The target is AF_0666, a UPF0251 family protein from Archaeoglobus. The site on it is made mostly of strands and loops, where exposed backbone and a small hydrophobic patch lie among positively charged side chains. The binder is a 116-residue nanobody.

Target sequence: MFRWRKGKCRGRKLRDIYISGLPAVRAMIPEPGTGKKPVAINLAEAEALRLVDYEEMSFDDAAAKMGVSKATVWRLVNAARKKMAKAVFEGRAILITKGGELERL

Starting nanobody: QVQLQESGGGLVQAGGSLRLSCVASGRTSKEDVMVWFRQAPGKERKFVAAISELSTIYAESVKGRFTISRDNAKNTVHLQMNSLKPEDTAVYYCHSYNEERNTEYWGKGTQVTVSS

The predicted pose of the binder on its target:
Amino acid sequence: MFRWRKGKCRGRKLRDIYISGLPAVRAMIPEPGTGKKPVAINLAEAEALRLVDYEEMSFDDAAAKMGVSKATVWRLVNAARKKMAKAVFEGRAILITKGGELERL
Amino acid sequence: QVQLQESGGGLVQAGGSLRLSCVASGRTSKEDVMVWFRQAPGKERKFVAAISELSTIYAESVKGRFTISRDNAKNTVHLQMNSLKPEDTAVYYCHSYNEERNTEYWGKGTQVTVSS
């Protein structure tokens, strides 16, 4: 179990997102590649994608598990899905990034 | 505002080595993906290597010969280029991007010329 926090901007509060599984890979390589830069998917996006699309949880159940609103889960899943599509159709590698502060619990 | 400055380019014989550096001025984030691109005359700019906090990735043409590394304390990214070939001749550009912040920056480039 990990706690993930997006980097703070002035005037915004820190939000905790709970991550219960990490990706098995740190990158996915296209064949063939197109010479374009990688697409970056952060750990929060990866977790939302895992719970909703891999584990087939409802958005409500995923939201409860991640400690966030259903709207936040929807935003993260949609970002991840769009990035996956970009990677395939632009021939770009997927790079898993932290995208925030990560703390093991 | 971030400015990227490459250094370490030059003329080298085939089989030789060079080490490129890219220093960021201003505030960068360790969460940025740092990338090296290269552009040969008359050709499109092509991805060479990228580094994030978790991993590195290389273009197939340079895998095993080039190594990207990052020193966050010095806001510097390096590209160690070994076993250089004439086809590695290009202007090498440093690039930084962060998809969450929707930001990207480019350096001005450093020339690498590999003679046979």

Residues are numbered sequentially along each chain, not by an antibody scheme. At the start, CDR1 and CDR2 cover target L95 to G100, with CDR2 also reaching R26, I29 and P38. Framework residues F37 and F47 meet the target loop from G35 to P38, and CDR3 engages target K37, P38, A40, N42 and K83. Nothing here is measured: every structure and outcome is a computed prediction.

## Round 1: Y97H

Should Y97H be adopted, the target is predicted to be held more weakly. The CDR3 tyrosine rests against target K37 and hydrogen bonds to the backbone of P38, whereas histidine only grazes the area. Binder H95 and E99 also lose hydrogen bonds, which suggests that the larger ring helps seat its neighbours.

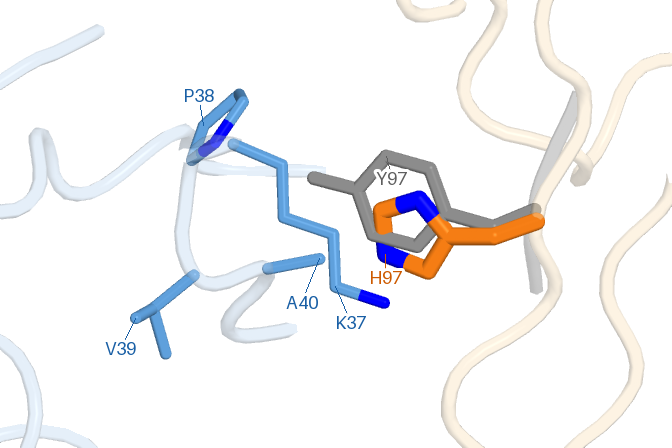
Y97H, with the old side chain in gray, the new one in orange, and target K37, P38, V39 and A40 in blue. Dashes in these pictures mark polar contacts in a single prediction; the text counts only contacts that most of the models share.

## Round 2: L54Y+S55P

With L54Y+S55P, the nanobody likely ranks far below the starting design as a binder. In CDR2, L54 lies against target I96, T97 and K98, and S55 touches target R26. The variant cannot be placed reliably on the target. A bulky ring or proline's restricted backbone could disturb the loop, but their effects cannot be separated.

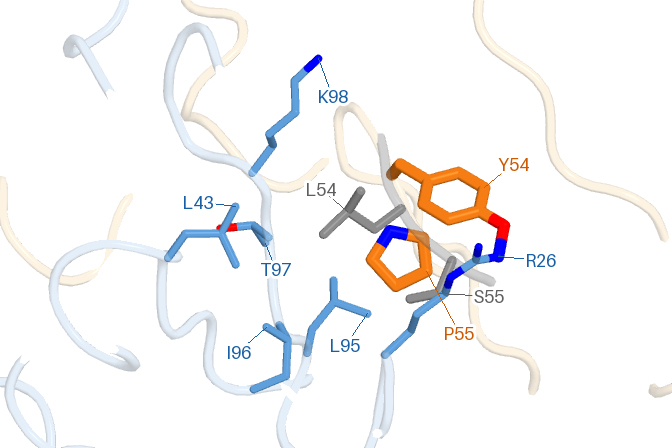
L54Y+S55P beside target R26 and L95 to K98.

## Round 3: I57R+E99W

If I57R+E99W is made, binding is expected to be much poorer. Beforehand, I57 in CDR2 touches target I29, while E99 in CDR3 bonds to the backbone of target A40 and forms a salt bridge with K83. No dependable complex emerges afterwards. Putting charge on a hydrophobic contact and removing a paired acid are both plausible causes.

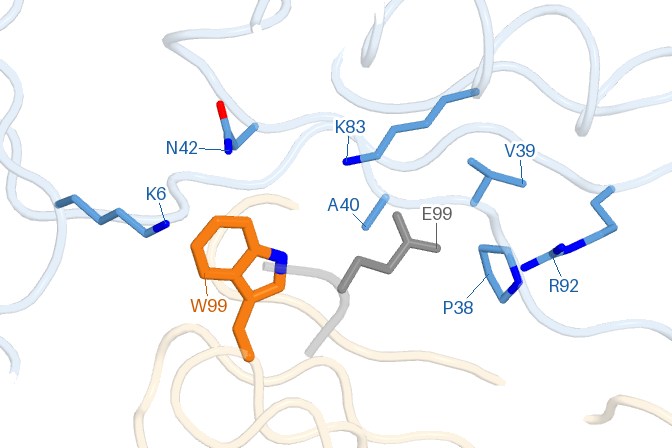
E99W, laid onto the earlier design's pose, near target A40, N42 and K83.

## Round 4: S55W

S55W weakens predicted affinity for the target. Tryptophan keeps serine's contact with target R26 and reaches I96, but binder L54 loses its own contact with I96. The large ring seems to compete with its neighbour for the same surface.

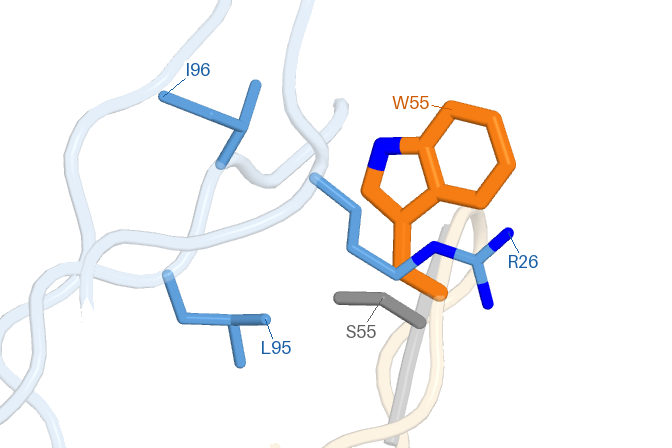
S55W with target R26, L95 and I96.

## Round 5: V33G

The V33G variant is assessed here, and its computed binding is far weaker than that of the starting design. This CDR1 valine sits against target L95, and with glycine the binder's position becomes uncertain. Removing the side chain probably leaves a gap in the hydrophobic patch and may loosen the backbone too.

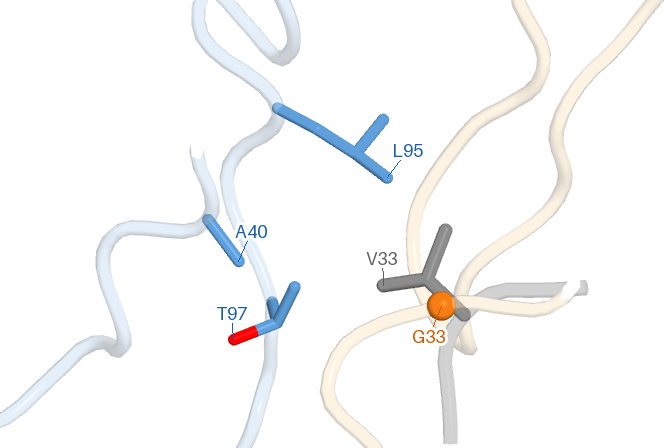
V33G with target A40, L95 and T97.

## Round 6: E53R+S55R

With E53R+S55R on the binder, predicted affinity falls sharply. The original CDR2 residues touch target K98 and R26 respectively, and the variant has no trustworthy binding geometry. Both arginines would face positive side chains, so repulsion is a reasonable inference, though neither swap is tested alone.

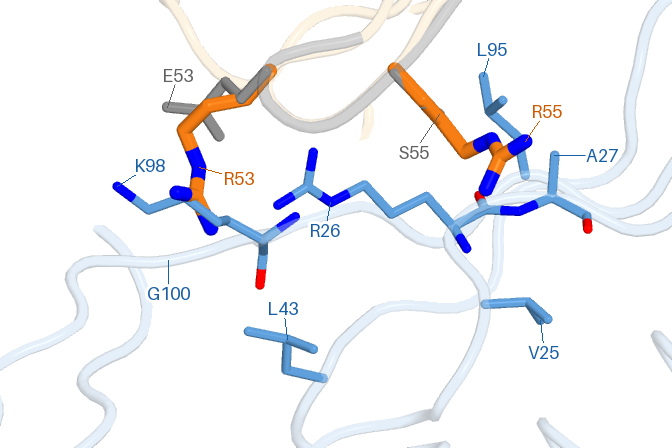
E53R+S55R, laid onto the earlier design's pose, near target R26, L95 and K98.

## Round 7: S52R

Should S52R be adopted, the target is expected to be held far more weakly. The small CDR2 serine lies against target L95, and the arginine variant yields no reliable arrangement to inspect. There may be too little room here for a long, charged side chain.

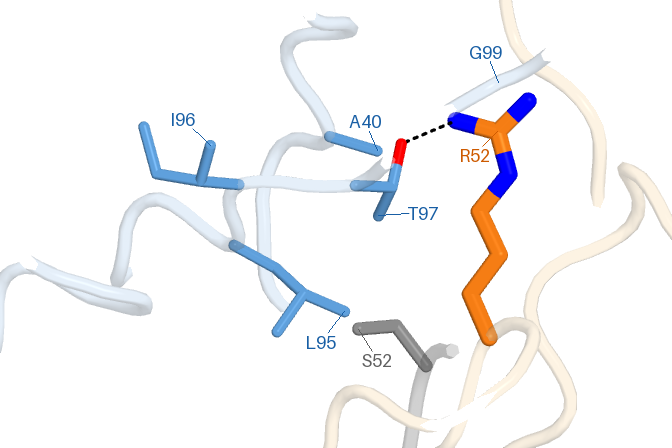
S52R with target L95, I96 and T97.

## Round 8: S55V+Y97R

With S55V+Y97R, the nanobody is predicted to rank below the starting design. Valine keeps the contact with target R26 and adds A27. Arginine gives up tyrosine's packing and backbone bond, and brings positive charge close to target K37, which loses its hydrogen bond to binder H95. Repulsion is a plausible cause, but valine may contribute.

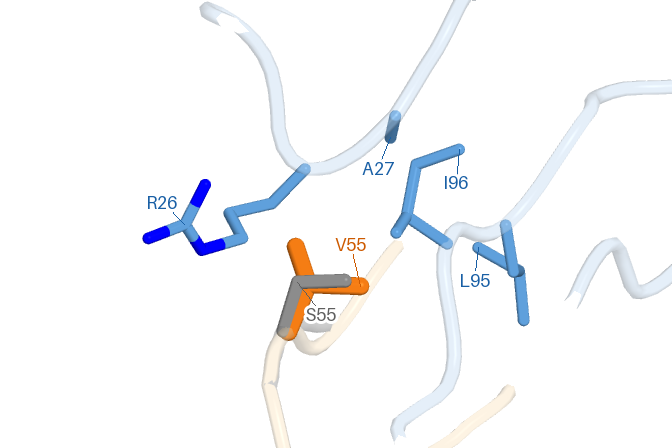
The S55V swap with target R26, A27, L95 and I96.

## Round 9: E99Y

If E99Y is made, modelled binding is poorer. Tyrosine still touches target A40 but loses the bond to its backbone and the salt bridge with K83. It bonds instead to the backbone of target P38, while binder Y97 loses that same interaction. A new hydrogen bond may add little when it replaces a neighbour's.

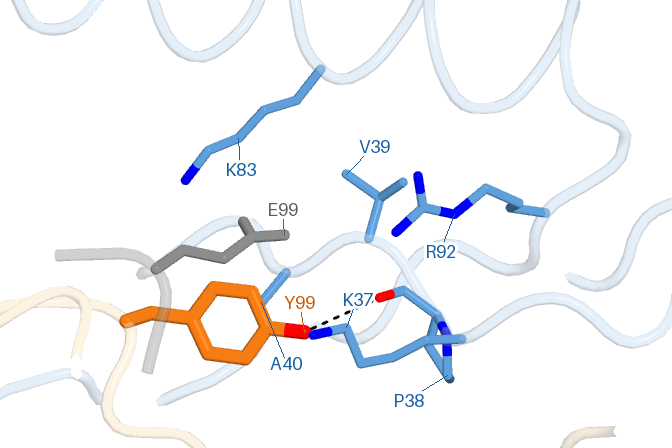
E99Y with target K37, P38, A40 and K83.

## Round 10: E100D

E100D leaves predicted affinity about as it is. The shorter CDR3 acid trades a hydrogen bond to target N42 for a salt bridge with K83, and remains near the like-charged E45. Binder E99 gains a salt bridge with target K86 but stops packing against A40. The changes appear to balance, and the swap is not kept.

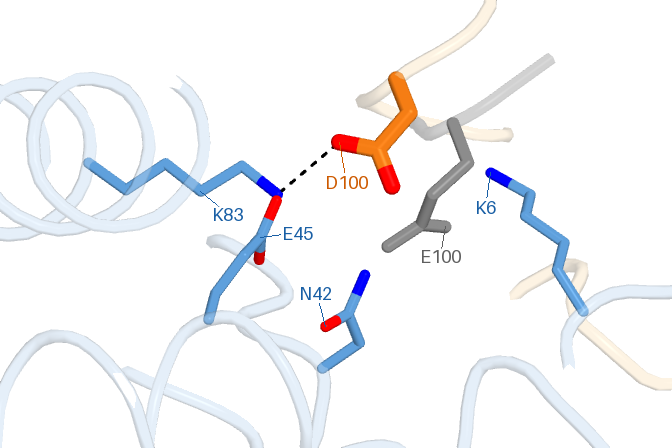
E100D with target K6, N42, E45 and K83.

## Round 11: E100Y

For the E100Y variant, computed binding is weaker than that of the starting design. Tyrosine leans on target K6 and removes the like-charge pairing with E45, but forfeits the hydrogen bond to N42. Since aspartate is tolerated, an acid seems useful here despite the nearby negative charge.

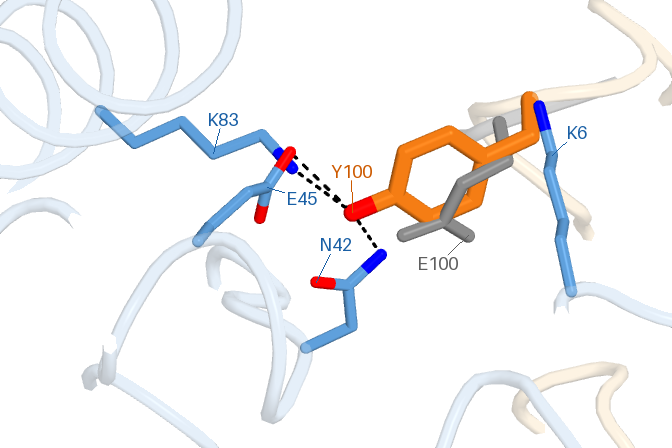
E100Y with target K6, N42, E45 and K83.

## Round 12: L54R

With L54R on the binder, predicted affinity is greatly decreased. Arginine keeps leucine's contact with target K98 and gains packing and a backbone hydrogen bond with R26, but leaves I96 and T97. Its charge also sits close to that of target R26. Lost packing and repulsion probably outweigh the gains.

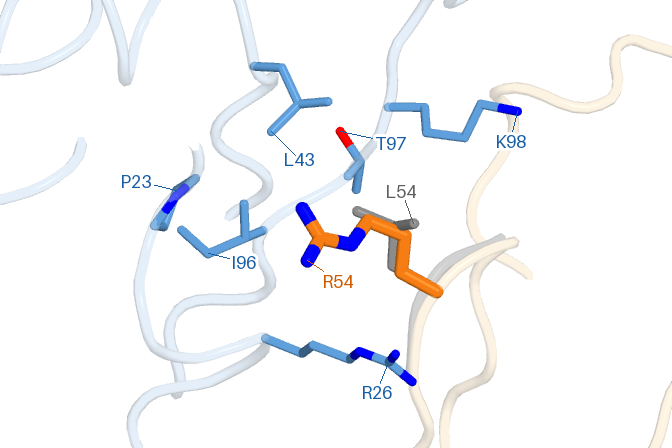
L54R with target R26, I96, T97 and K98.

## Round 13: E99L

Should E99L be adopted, the target is predicted to be held less tightly. Leucine only brushes target A40 and can form neither glutamate's hydrogen bond nor its salt bridge with K83. Together with E99Y, this suggests that the position depends on its carboxylate.

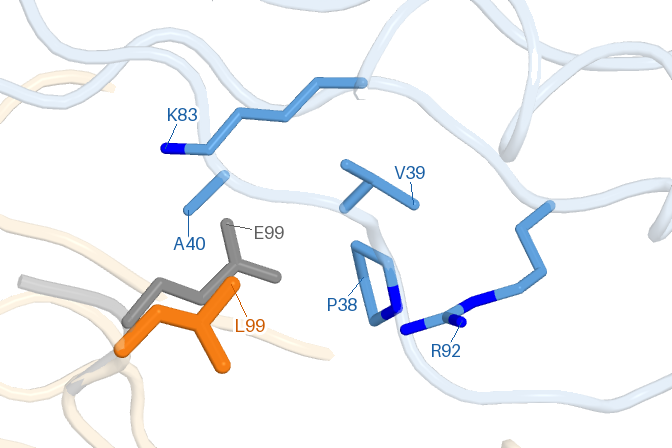
E99L with target A40, K83 and R92.

## Round 14: E53D

With E53D, the nanobody is predicted to rank above the starting design as a binder. Glutamate simply rests against target K98, whereas aspartate touches both T97 and K98 and hydrogen bonds to the backbone of K98 and G99. Elsewhere, binder S55 gains a bond to the backbone of target I96, and binder E100 a salt bridge with target K6.

Shortening the side chain by one carbon appears to put the same charge where the target backbone can use it. E53D is carried forward in the best design so far.

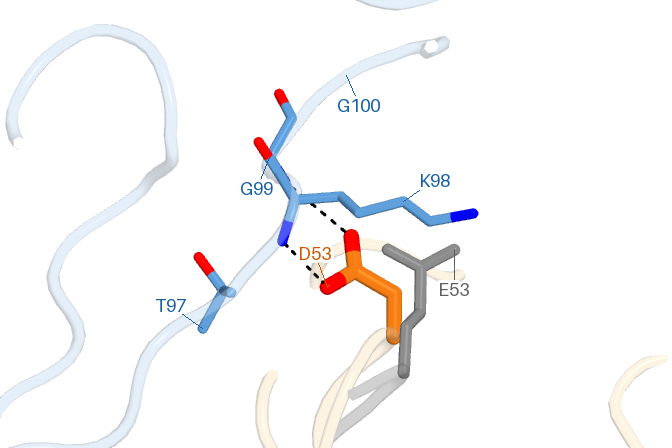
E53D with target T97, K98, G99 and G100.

## Round 15: S55A+Y97F

If S55A+Y97F is added, binding is expected to be better than that of the best design so far. Each swap removes a hydroxyl. Alanine stays against target R26 but gives up serine's bonds to the backbone of R26 and I96. Phenylalanine loses the bond to target P38, keeps K37 and adds A40. Binder I57 also gains contact with target P38, while binder E99 loses a salt bridge with target R92.

Burying a hydroxyl costs it its bonds to water, so nonpolar packing may be the better bargain here. Neither swap can be credited alone, and both are carried forward with E53D.

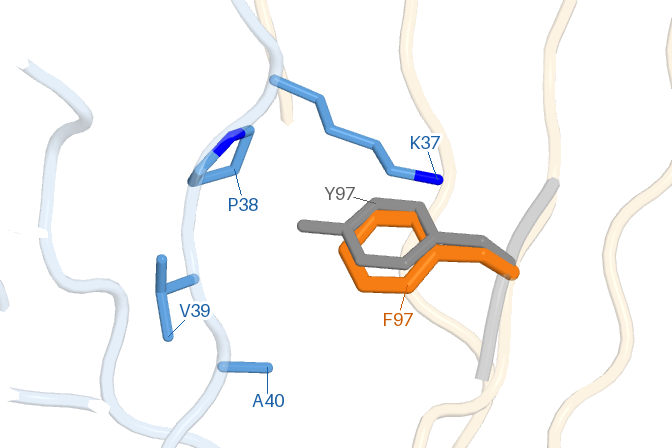
The Y97F swap with target K37, P38, V39 and A40.

## Round 16: S52Y

S52Y lowers predicted affinity relative to the best design so far. By now, serine touches target L95 and T97 and bonds to the backbone of I96. Tyrosine keeps the packing but bonds to the backbone of target K98 instead, and binder D53 loses its own bond there along with its T97 contact. The ring seems to crowd a useful neighbour.

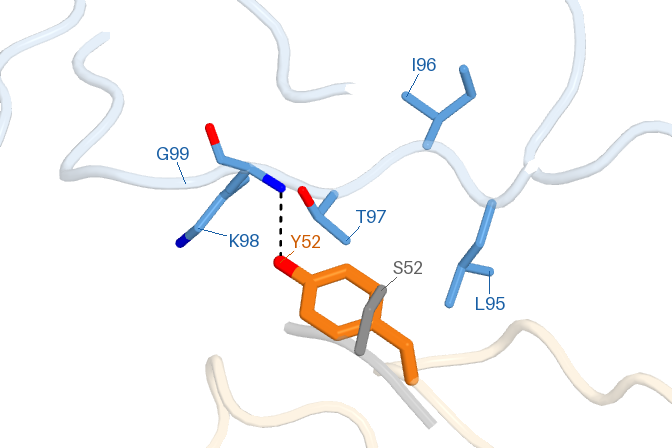
S52Y with target L95 to G99.

## Round 17: S52D

The S52D variant has far weaker computed binding than the best design so far. Aspartate still touches target L95 and T97, but its hydrogen bond moves from the I96 backbone to T97, and binder F97 loses target A40. These modest shifts do not explain so large a drop, though burying a charge might.

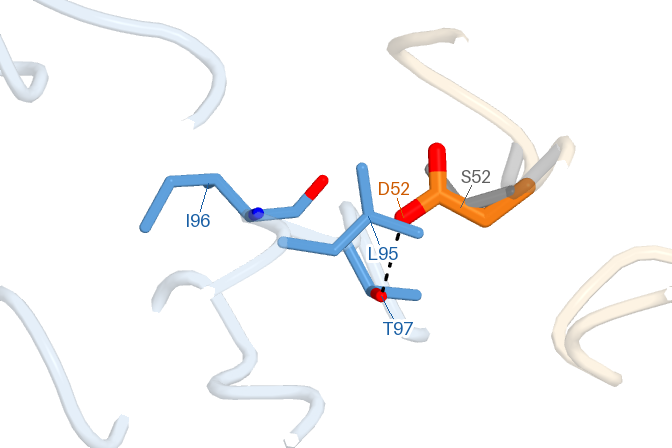
S52D with target L95, I96 and T97.

## Round 18: V33L

With V33L on the binder, predicted affinity drops far below that of the best design so far. Leucine contacts target P38 in place of L95. Binder I57 loses target P38, and binder F97 and E99 both stop packing against target A40. Since glycine also fares badly, the position appears to need valine's size and shape.

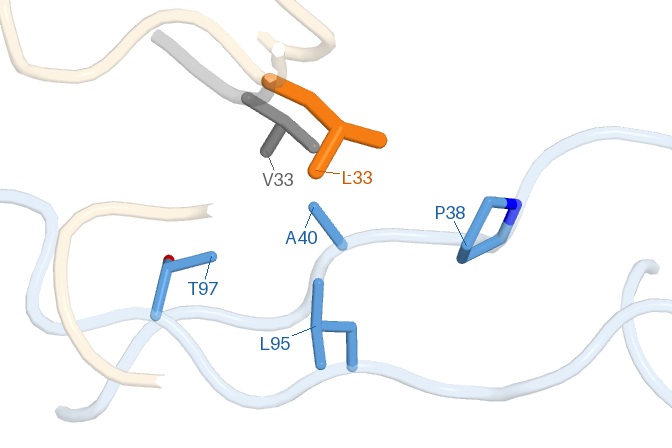
V33L with target P38, A40, L95 and T97.

## The resulting design

The best design overall carries E53D+S55A+Y97F. It is predicted to bind far better than the start, and its interface is modelled with confidence.

Final nanobody: QVQLQESGGGLVQAGGSLRLSCVASGRTSKEDVMVWFRQAPGKERKFVAAISDLATIYAESVKGRFTISRDNAKNTVHLQMNSLKPEDTAVYYCHSFNEERNTEYWGKGTQVTVSS

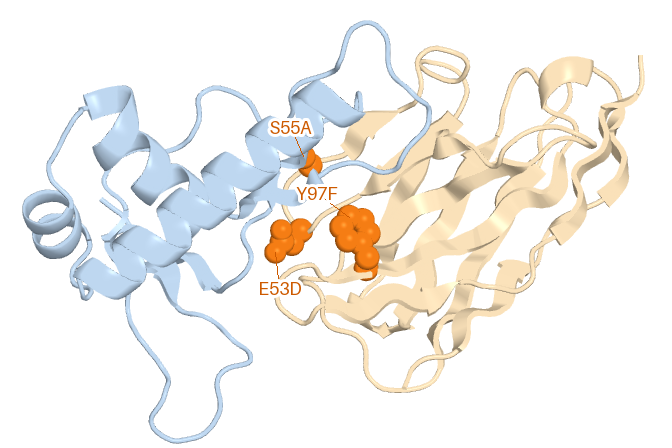
The whole final complex, with the target in pale blue, the binder in pale orange and the side chains that differ from the start as orange spheres.

## What this target wants

Along target L95 to G99, the predictions favor a close fit from the binder: valine at 33, a small neutral serine at 52, a short acid at 53 to bond with the backbone, and leucine at 54. Alanine at 55, facing target R26, is favored jointly with phenylalanine at 97, facing target K37 and A40.

In CDR3, they favor glutamate at 99 for target A40 and K83, and either acid at 100. Binder F37, F47, H95 and E104 hold the loop around target K37, though no swap tests them.

The predictions argue against arginine facing this positively charged site, bulk at binder positions 52 and 55, charge at 52, resizing 33, and removing the acids at 99 and 100. They also discourage swaps that gain a contact by taking it from a neighbour.